Side-chain changes in a nanobody designed against a DUF448 domain protein

The target is a DUF448 domain-containing protein from an Actinomycetes bacterium, and the sequence used may represent a single domain of it. The site is a mostly helical surface, with some adjoining loop residues, that mixes charged, polar and aliphatic side chains. The binder is a nanobody (VHH). All structures and outcomes are computed, so each verdict describes the quality of a predicted interface that no experiment has tested.

Target sequence: MSERSRTEPVRTCLGCRERSDRNTMLRLVVSGTAGSHVQLSPDPTGARPGRGGWIHPHCLDQAIARRGFGRAFRSGGPFDTSAVESYITALPPQ

Starting nanobody: DVQLQASGGGSVQAGGSLRLSCVASQNIFSFSAMGWYRQVPGSQRERVALITDKDIDYAGSVEGRFTISRDNAKNSIYLQMNNLKPEDSAVYYCRASLRGLYWGQGTQVTVSS

In silico complex, binder last:
């Protein structure tokens, strides 16, 4: 059975702004608030409900520095990315 | 392969200043981001400051006291740390982002009261 030669679901990375297959990226969701911070959580399976944003794991810093989360999640922040950092740090090193 | 060499740590009394340096083995124009992280024993590394070609971000606990800067001609970033507090004591690491994340070796900062 023939299929198209590539996947259809591409997303734009909030860090580098390049389009990539979503299977190369990590989905992020808002998981709540803690004090004045909007908490971001990794959603590696893509199963969590709600608005998602996408990053390559190596683009977290660029996304933070350019304040890429505000428009994506319709929030002024500040954002707590510690759970995302912990998840990325636990991935195998290159 | 990106190599990063961090330096400039040391011991200082509270209220003092230190300047950290991080030299990259290659031209830093290609990096999407560079920055400083710190770690106390038993904790994960925490973000201190990030710099790109257009943007700078600081952790709230250091904003107003620390300044990150970049010198492309020297393939270096710096962290000027003023009004240091004992809670700033940690091992500080330089990080660079390209197609992966690359870490330098740590440099110890110790702030005594």
């Amino acid at each position: 059975m023939s299929e198209r030669s590539r996947t259809e679901p591409v997303r734009t990375c909030l860090g580098c702004r390049e389009r990539s297959d979503r299977n190369t990226m990590l989905r992020l969701v808002v998981s709540g608030t803690a004090g004045s911070h909007v908490q971001l959580s990794p959603d590696p399976t893509g199963a969590r409900p709600g608005r998602g944003g996408w990053i390559h794991p190596h683009c977290l810093d660029q996304a933070i520095a350019r304040r890429g989360f505000g428009r994506a999640f319709r929030s002024g922040g500040p954002f707590d990315t510690s759970a995302v950092e912990s998840y990325i740090t636990a991935l195998p090193p290159q | 392969d990106v190599q990063l060499q961090a330096s400039g740590g040391g011991s200082v009394q509270a209220g003092g200043s230190l300047r950290l340096s991080c030299v990259a083995s290659q031209n830093i124009f290609s990096f999407s981001a560079m920055g400083w992280y710190r770690q106390v024993p038993g904790s994960q590394r925490e973000r201190v400051a990030l710099i790109t070609d257009k943007d700078i971000d600081y952790a709230g606990s250091v904003e107003g006291r620390f300044t990150i800067s970049r010198d492309n001609a020297k393939n270096s970033i710096y962290l000027q740390m003023n009004n240091l507090k004992p809670e700033d004591s940690a091992v500080y690491y330089c990080r660079a982002s390209l197609r992966g994340l690359y870490w330098g070796q740590g440099t110890q900062v110790t702030v005594s009261s």

Residues are numbered sequentially along each chain, not by an antibody scheme. In the starting model, target Asp61 is surrounded by the binder's Ala33 and Leu50, which pack against it, Tyr37, which hydrogen-bonds to it, and Arg95, which forms salt bridges with it and with target Glu85. Target Ile64 meets binder Arg47, Leu50 and Asp57. Arg47 also hydrogen-bonds to target Thr81, and Asp57 pairs with target Arg67. Binder Ser32 rests on target Gln62, binder Asp55 on target Ala65 and Arg66, and binder Leu101 on target His58. Each mutant is made from and compared with the parent, meaning the best design up to that point.

Leu50→Met, in CDR2, is disfavored by the calculation. Leucine lies against target Asp61 and Ile64, whereas methionine keeps Asp61 but trades Ile64 for Ala65. Both side chains are hydrophobic, so the difference probably lies in shape, with the branched leucine fitting Ile64 better than a flexible, unbranched chain does.

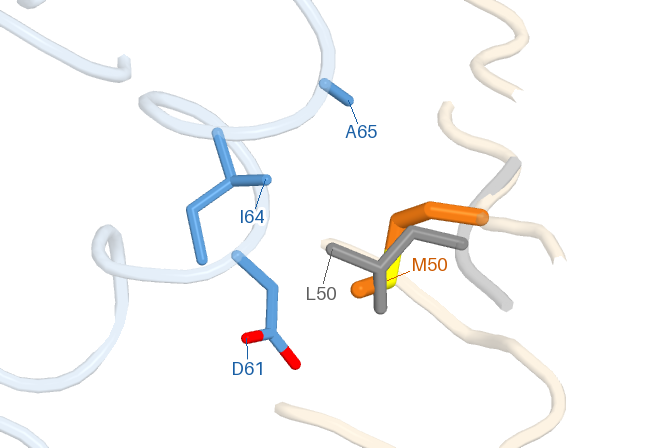
Leu50→Met, with the old side chain in gray, the new one in orange, and target Asp61, Ile64 and Ala65 in blue. Throughout, dashed lines are the polar contacts of just the one model drawn; the text follows the consensus of the predictions, so the two can differ.

Ala33→Asn, in CDR1, is far inferior by the score. The parent's alanine sits directly against target Asp61, and with asparagine the complex can no longer be modelled with confidence. A likely reading is that the space holds a methyl group but not a larger polar amide.

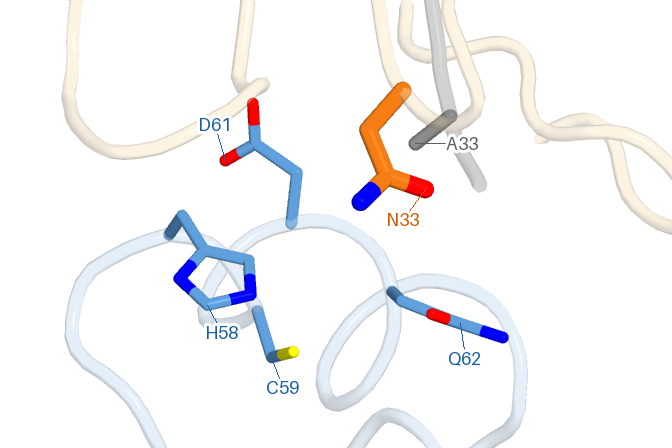
Ala33→Asn, with target His58, Cys59, Asp61 and Gln62.

The CDR3 double mutant Arg95→Tyr + Leu101→His is strongly disfavored. It removes the positive charge that pairs with target Asp61 and Glu85, along with the leucine that rests on target His58, and no reliable binding mode emerges. This mutant alone cannot show which change is responsible.

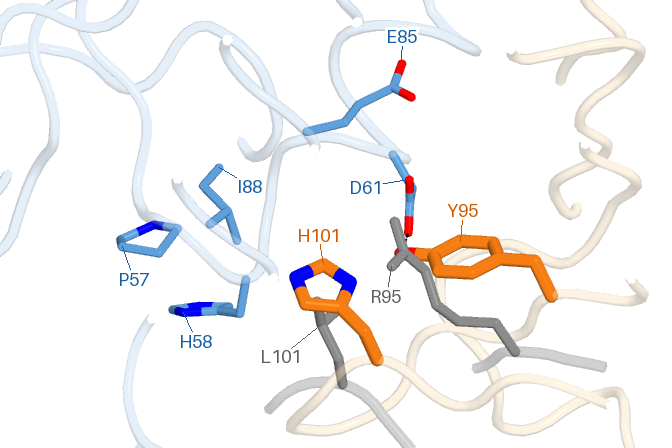
Arg95→Tyr + Leu101→His, with target Pro57, His58, Asp61, Glu85 and Ile88.

Thr52→Ile, in CDR2, scores as much inferior to the parent. Threonine only grazes target Ala65, while isoleucine packs against target Gln62. Meanwhile binder Ala33 loses target Asp61, and binder Arg47 and Leu50 both lose target Ile64. The bulkier side chain seems to gain its own contact by displacing the center of the interface.

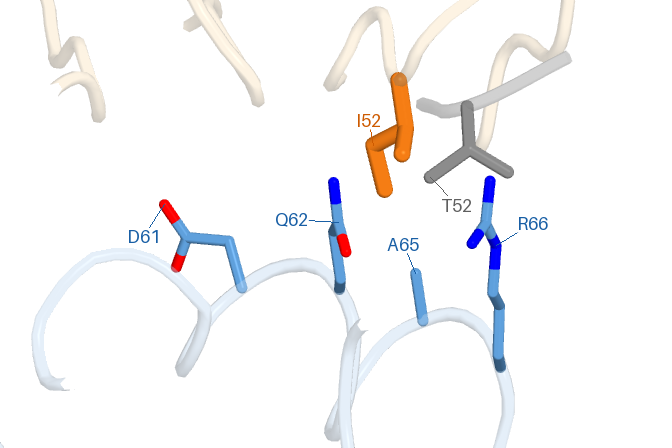
Thr52→Ile, with target Asp61, Gln62, Ala65 and Arg66.

Made alone, Arg95→Tyr is heavily disfavored by the calculation. The nanobody again has no dependable placement, so this change is damaging even without histidine at position 101. Tyrosine can donate a hydrogen bond but is neutral, and it presumably cannot stand in for arginine beside the carboxylates of target Asp61 and Glu85.

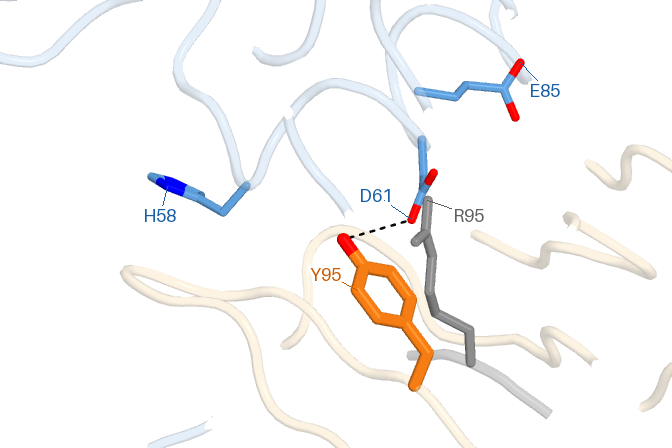
Arg95→Tyr, with target His58, Asp61 and Glu85.

Asp53→Lys + Leu101→Ile is superior by the score, and both changes pass into the new parent. Position 53, in CDR2, has no persistent contact with the target before or after. In CDR3, leucine's packing on target His58 gives way to glancing contact between isoleucine and target Pro57 and Ile88. These contacts do not explain the gain, and neither change can be credited separately.

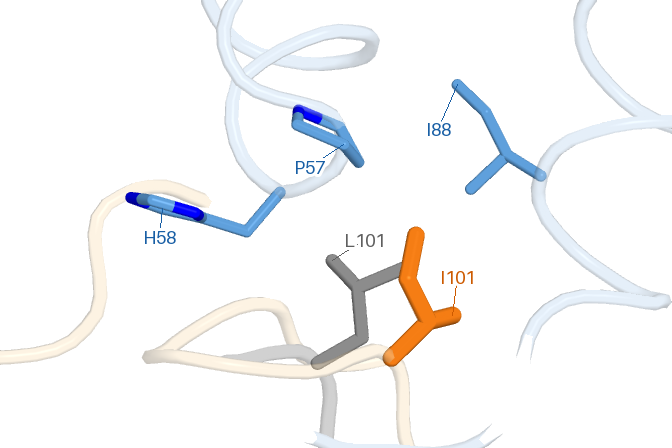
Leu101→Ile, with target Pro57, His58 and Ile88.

Ser32→Phe + Leu50→Phe, in CDR1 and CDR2, is disfavored by a wide margin. In the current parent, Ser32 hydrogen-bonds to the backbone of target His58, a bond that Phe32 replaces with packing on His58 and Cys59. Phe50 retains target Asp61 but loses Ile64. Binder Arg47 gains a salt bridge to Asp61 and binder Ser97 bonds to the His58 backbone, but the binder's Tyr37 loses its bond to Asp61 and its Arg95 loses target Glu85. The two rings together appear to disturb the polar network, although their shares cannot be separated.

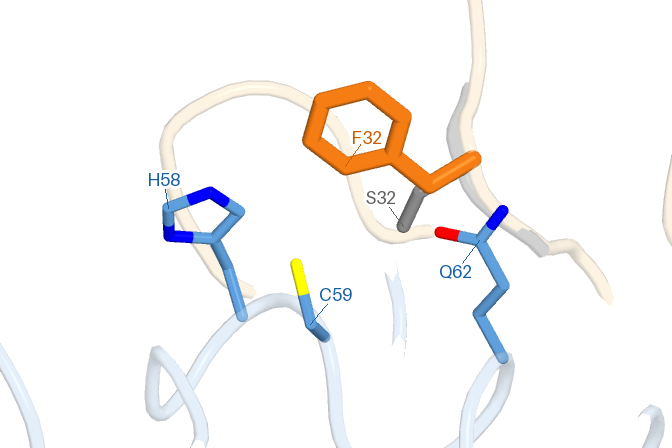
Ser32→Phe, with target His58, Cys59 and Gln62.

With Leu50→Trp, the design is far inferior by the score. Where leucine fits against target Asp61 and Ile64, tryptophan yields no trustworthy model of the complex. The indole is probably too large for this central position.

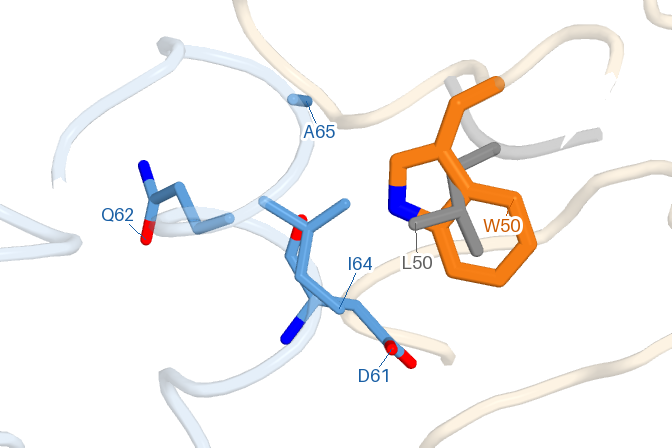
Leu50→Trp, with target Asp61, Gln62, Ile64 and Ala65.

Leu50→Arg is also strongly disfavored, and its placement on the target is uncertain. Arginine could in principle pair with target Asp61, but its long, charged side chain is likely a poor substitute for compact hydrophobic packing on target Ile64.

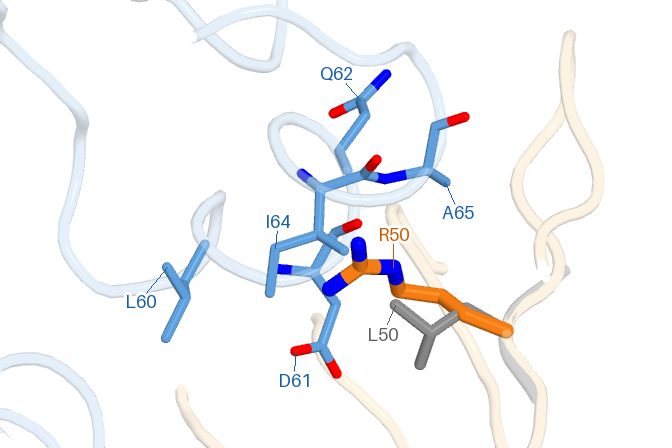
Leu50→Arg laid onto the parent's pose, with target Leu60, Asp61, Gln62, Ile64 and Ala65.

Asp55→Leu, in CDR2, is inferior to the parent by the score. Aspartate lies against target Ala65 and Arg66, and leucine keeps only Arg66. Target Asp61 also loses its hydrogen bond from binder Tyr37 and gains one from binder Ser97. A carboxylate may suit this arginine-bearing edge better than a hydrocarbon does, although Asp55 forms no salt bridge in the model.

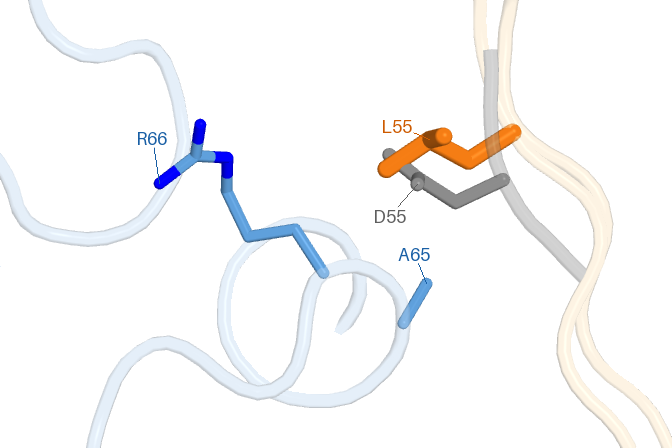
Asp55→Leu, with target Ala65 and Arg66.

Asp57→Leu + Ser97→Glu, in CDR2 and CDR3, gives a mutant that the calculation disfavors. Leu57 packs against target Ile64 and Ala65 but cannot keep aspartate's salt bridge to target Arg67. Ser97 only brushes target His58 and Asp61, whereas Glu97 packs against His58, Cys59 and Asp61 and hydrogen-bonds to the backbone of target Leu60, Asp61 and Gln62. This puts its negative charge close to that of Asp61. Target Glu85 also switches from binder Arg95 to Arg47, and binder Thr52 loses Gln62. The lost ion pair, the repulsion or both may outweigh the added contacts.

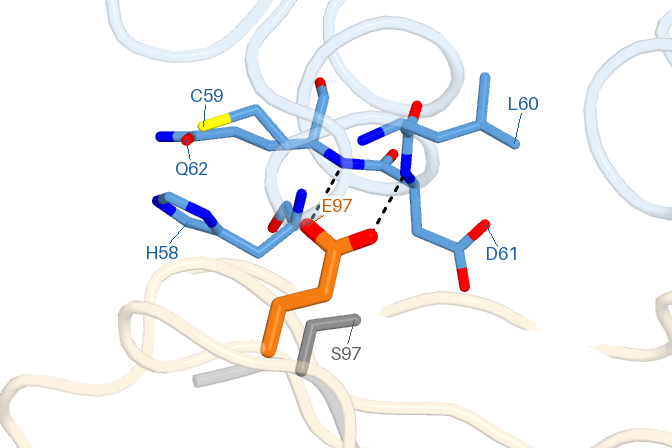
Ser97→Glu, with target His58, Cys59, Leu60, Asp61 and Gln62.

Ile56→Thr, in CDR2, is favored by the calculation and is carried forward. Isoleucine makes only marginal contact with target Ala65, while Thr56 hydrogen-bonds through its backbone to target Arg67. Hydrogen bonds also appear between binder Arg47 and target Thr81, and between the backbone of binder Leu98 and target His58. Because the bond to Arg67 uses the main chain, the smaller, more polar side chain may act indirectly by letting the loop settle.

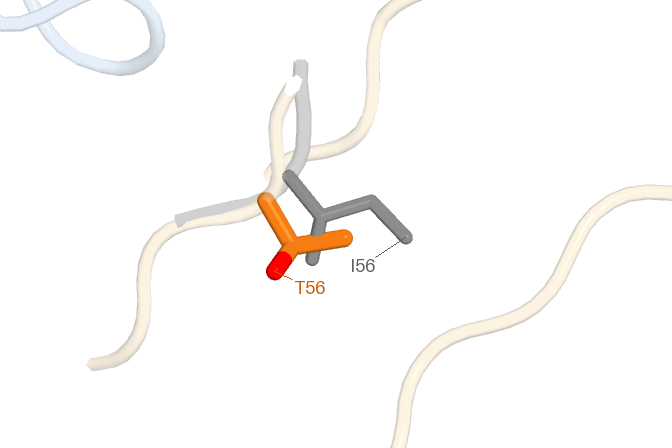
Ile56→Thr, with no target residue near enough to be drawn.

Ala33→His + Arg99→Leu proves greatly inferior by the score. In the parent, Ala33 abuts target Asp61, and Arg99 of CDR3 just reaches target His58 and Gln94. The mutant has no well-defined binding mode. Crowding at position 33 would agree with the asparagine result, but the paired changes leave the cause open.

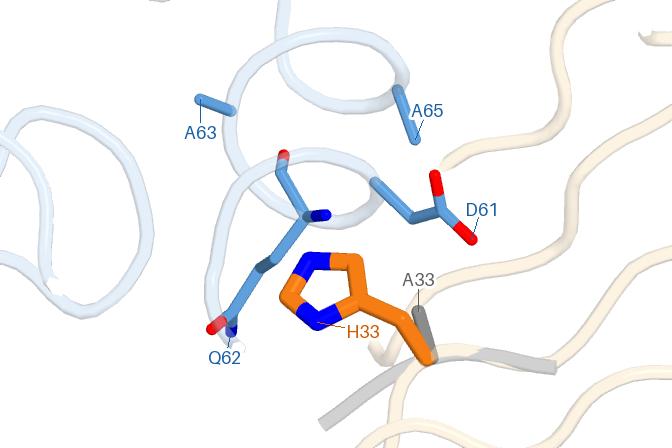
Ala33→His laid onto the parent's pose, with target Asp61, Gln62, Ala63 and Ala65.

Thr52→Ile, repeated on the current parent, is again strongly disfavored. Threonine here rests on target Gln62. Isoleucine keeps that contact and adds target Arg66, while binder Leu50 loses its contact with target Ala65. In both backgrounds Leu50 gives up some packing, which suggests that extra bulk at position 52, or loss of the hydroxyl, unsettles its neighbors.

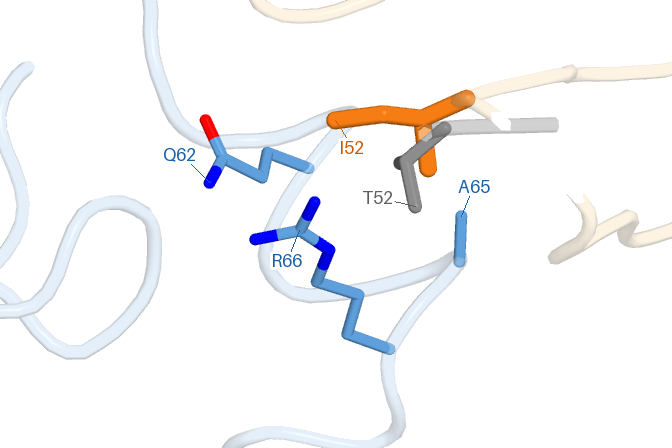
Thr52→Ile, with target Gln62, Ala65 and Arg66.

Asp57→Gly leaves the design far inferior to its parent. Glycine makes no lasting contact, so the salt bridge to target Arg67 disappears, and the backbone bond from binder Thr56 to the same arginine goes too. This single change supports a role for the carboxylate, though the flexibility of glycine may also loosen CDR2.

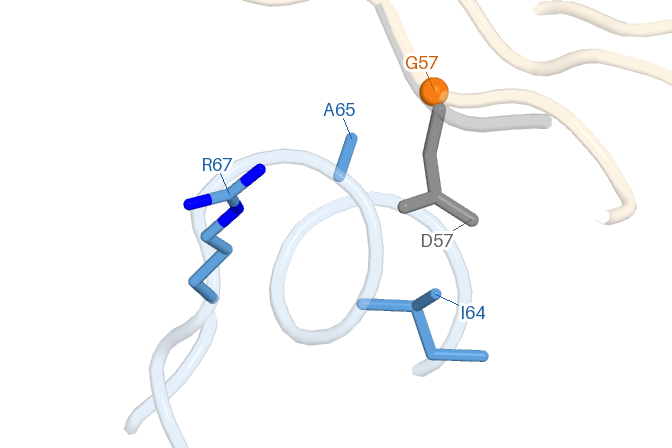
Asp57→Gly, with target Ile64, Ala65 and Arg67.

Leu98→Asp, in CDR3, is superior by the score and is retained. Either residue bonds to target His58 through its backbone, so the differences lie elsewhere. Binder Tyr37 gains packing on target Asp61, binder Asp57 gains target Ile64, and binder Arg47 exchanges its hydrogen bond to target Thr81 for a salt bridge to Glu85. Binder Leu50 and Thr52 lose target Ala65 and Gln62, respectively. The benefit may come from a small shift of the whole interface, since no contact of the new side chain accounts for it.

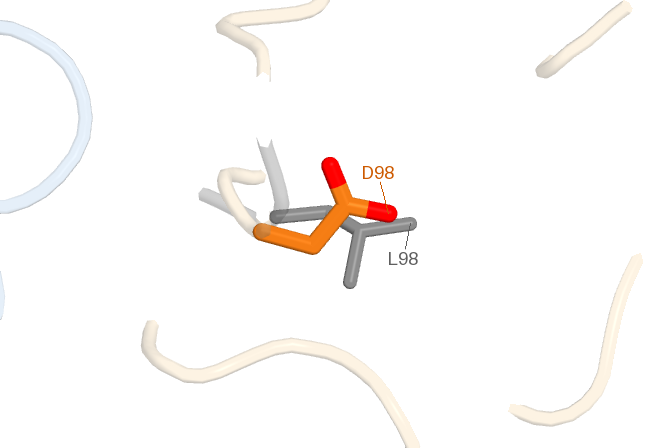
Leu98→Asp, with no target residue within drawing distance.

Ala33→His on its own is sharply disfavored by the calculation. The parent's alanine fits against target Asp61 and Gln62, and with histidine no convincing complex is predicted. Histidine is thus harmful without any change at position 99 and, like asparagine, is probably too large for the space.

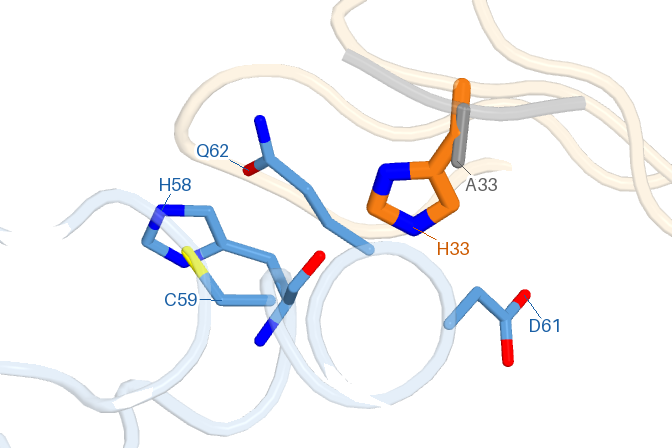
Ala33→His, with target His58, Cys59, Asp61 and Gln62.

The best design overall carries Asp53→Lys + Ile56→Thr + Leu98→Asp + Leu101→Ile. It is far superior to the starting nanobody by the score, and its interface is predicted with confidence.

Final nanobody: DVQLQASGGGSVQAGGSLRLSCVASQNIFSFSAMGWYRQVPGSQRERVALITKKDTDYAGSVEGRFTISRDNAKNSIYLQMNNLKPEDSAVYYCRASDRGIYWGQGTQVTVSS

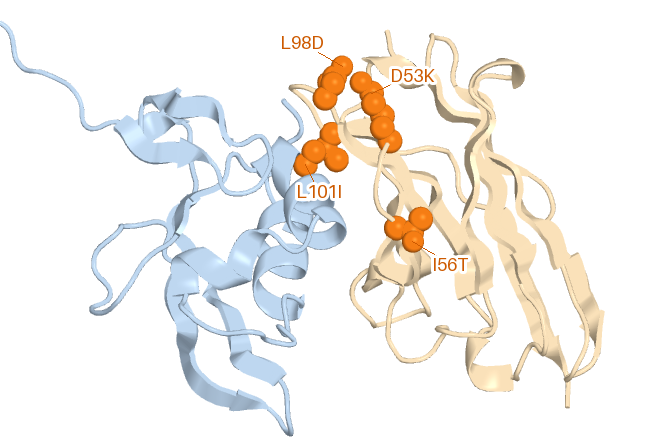
The whole final complex, with the target in pale blue, the binder in pale orange, and the side chains that differ from the start as orange spheres.

The predictions favor a binder that encloses target Asp61 and covers the neighboring Ile64. On the binder, this calls for a small alanine at position 33, a hydrogen-bonding tyrosine at framework position 37, a branched aliphatic leucine at 50 and a positively charged arginine at 95. Complementary charges flank this center, with framework Arg47 pairing with target Glu85 and CDR2 Asp57 with target Arg67. Elsewhere in CDR2, small polar residues are preferred to larger hydrophobic ones, namely threonine at 52 and 56 and aspartate at 55. CDR3 holds target His58 through hydrogen bonds from Ser97 and the backbones of Asp98 and Arg99, with Ile101 packed alongside.

The favored changes all fall at the margin of the interface or outside it, and Lys53 and Ile101 are supported only as a pair. The calculation argues against enlarging binder positions 33 and 52, replacing Leu50 with a longer, aromatic or charged side chain, and removing the charge of Asp55, Asp57 or Arg95. More tentatively, it argues against placing an acidic side chain beside target Asp61. New contacts are not predicted to help when they come at the cost of the close fit around target Asp61 and Ile64 or the pairing with target Arg67.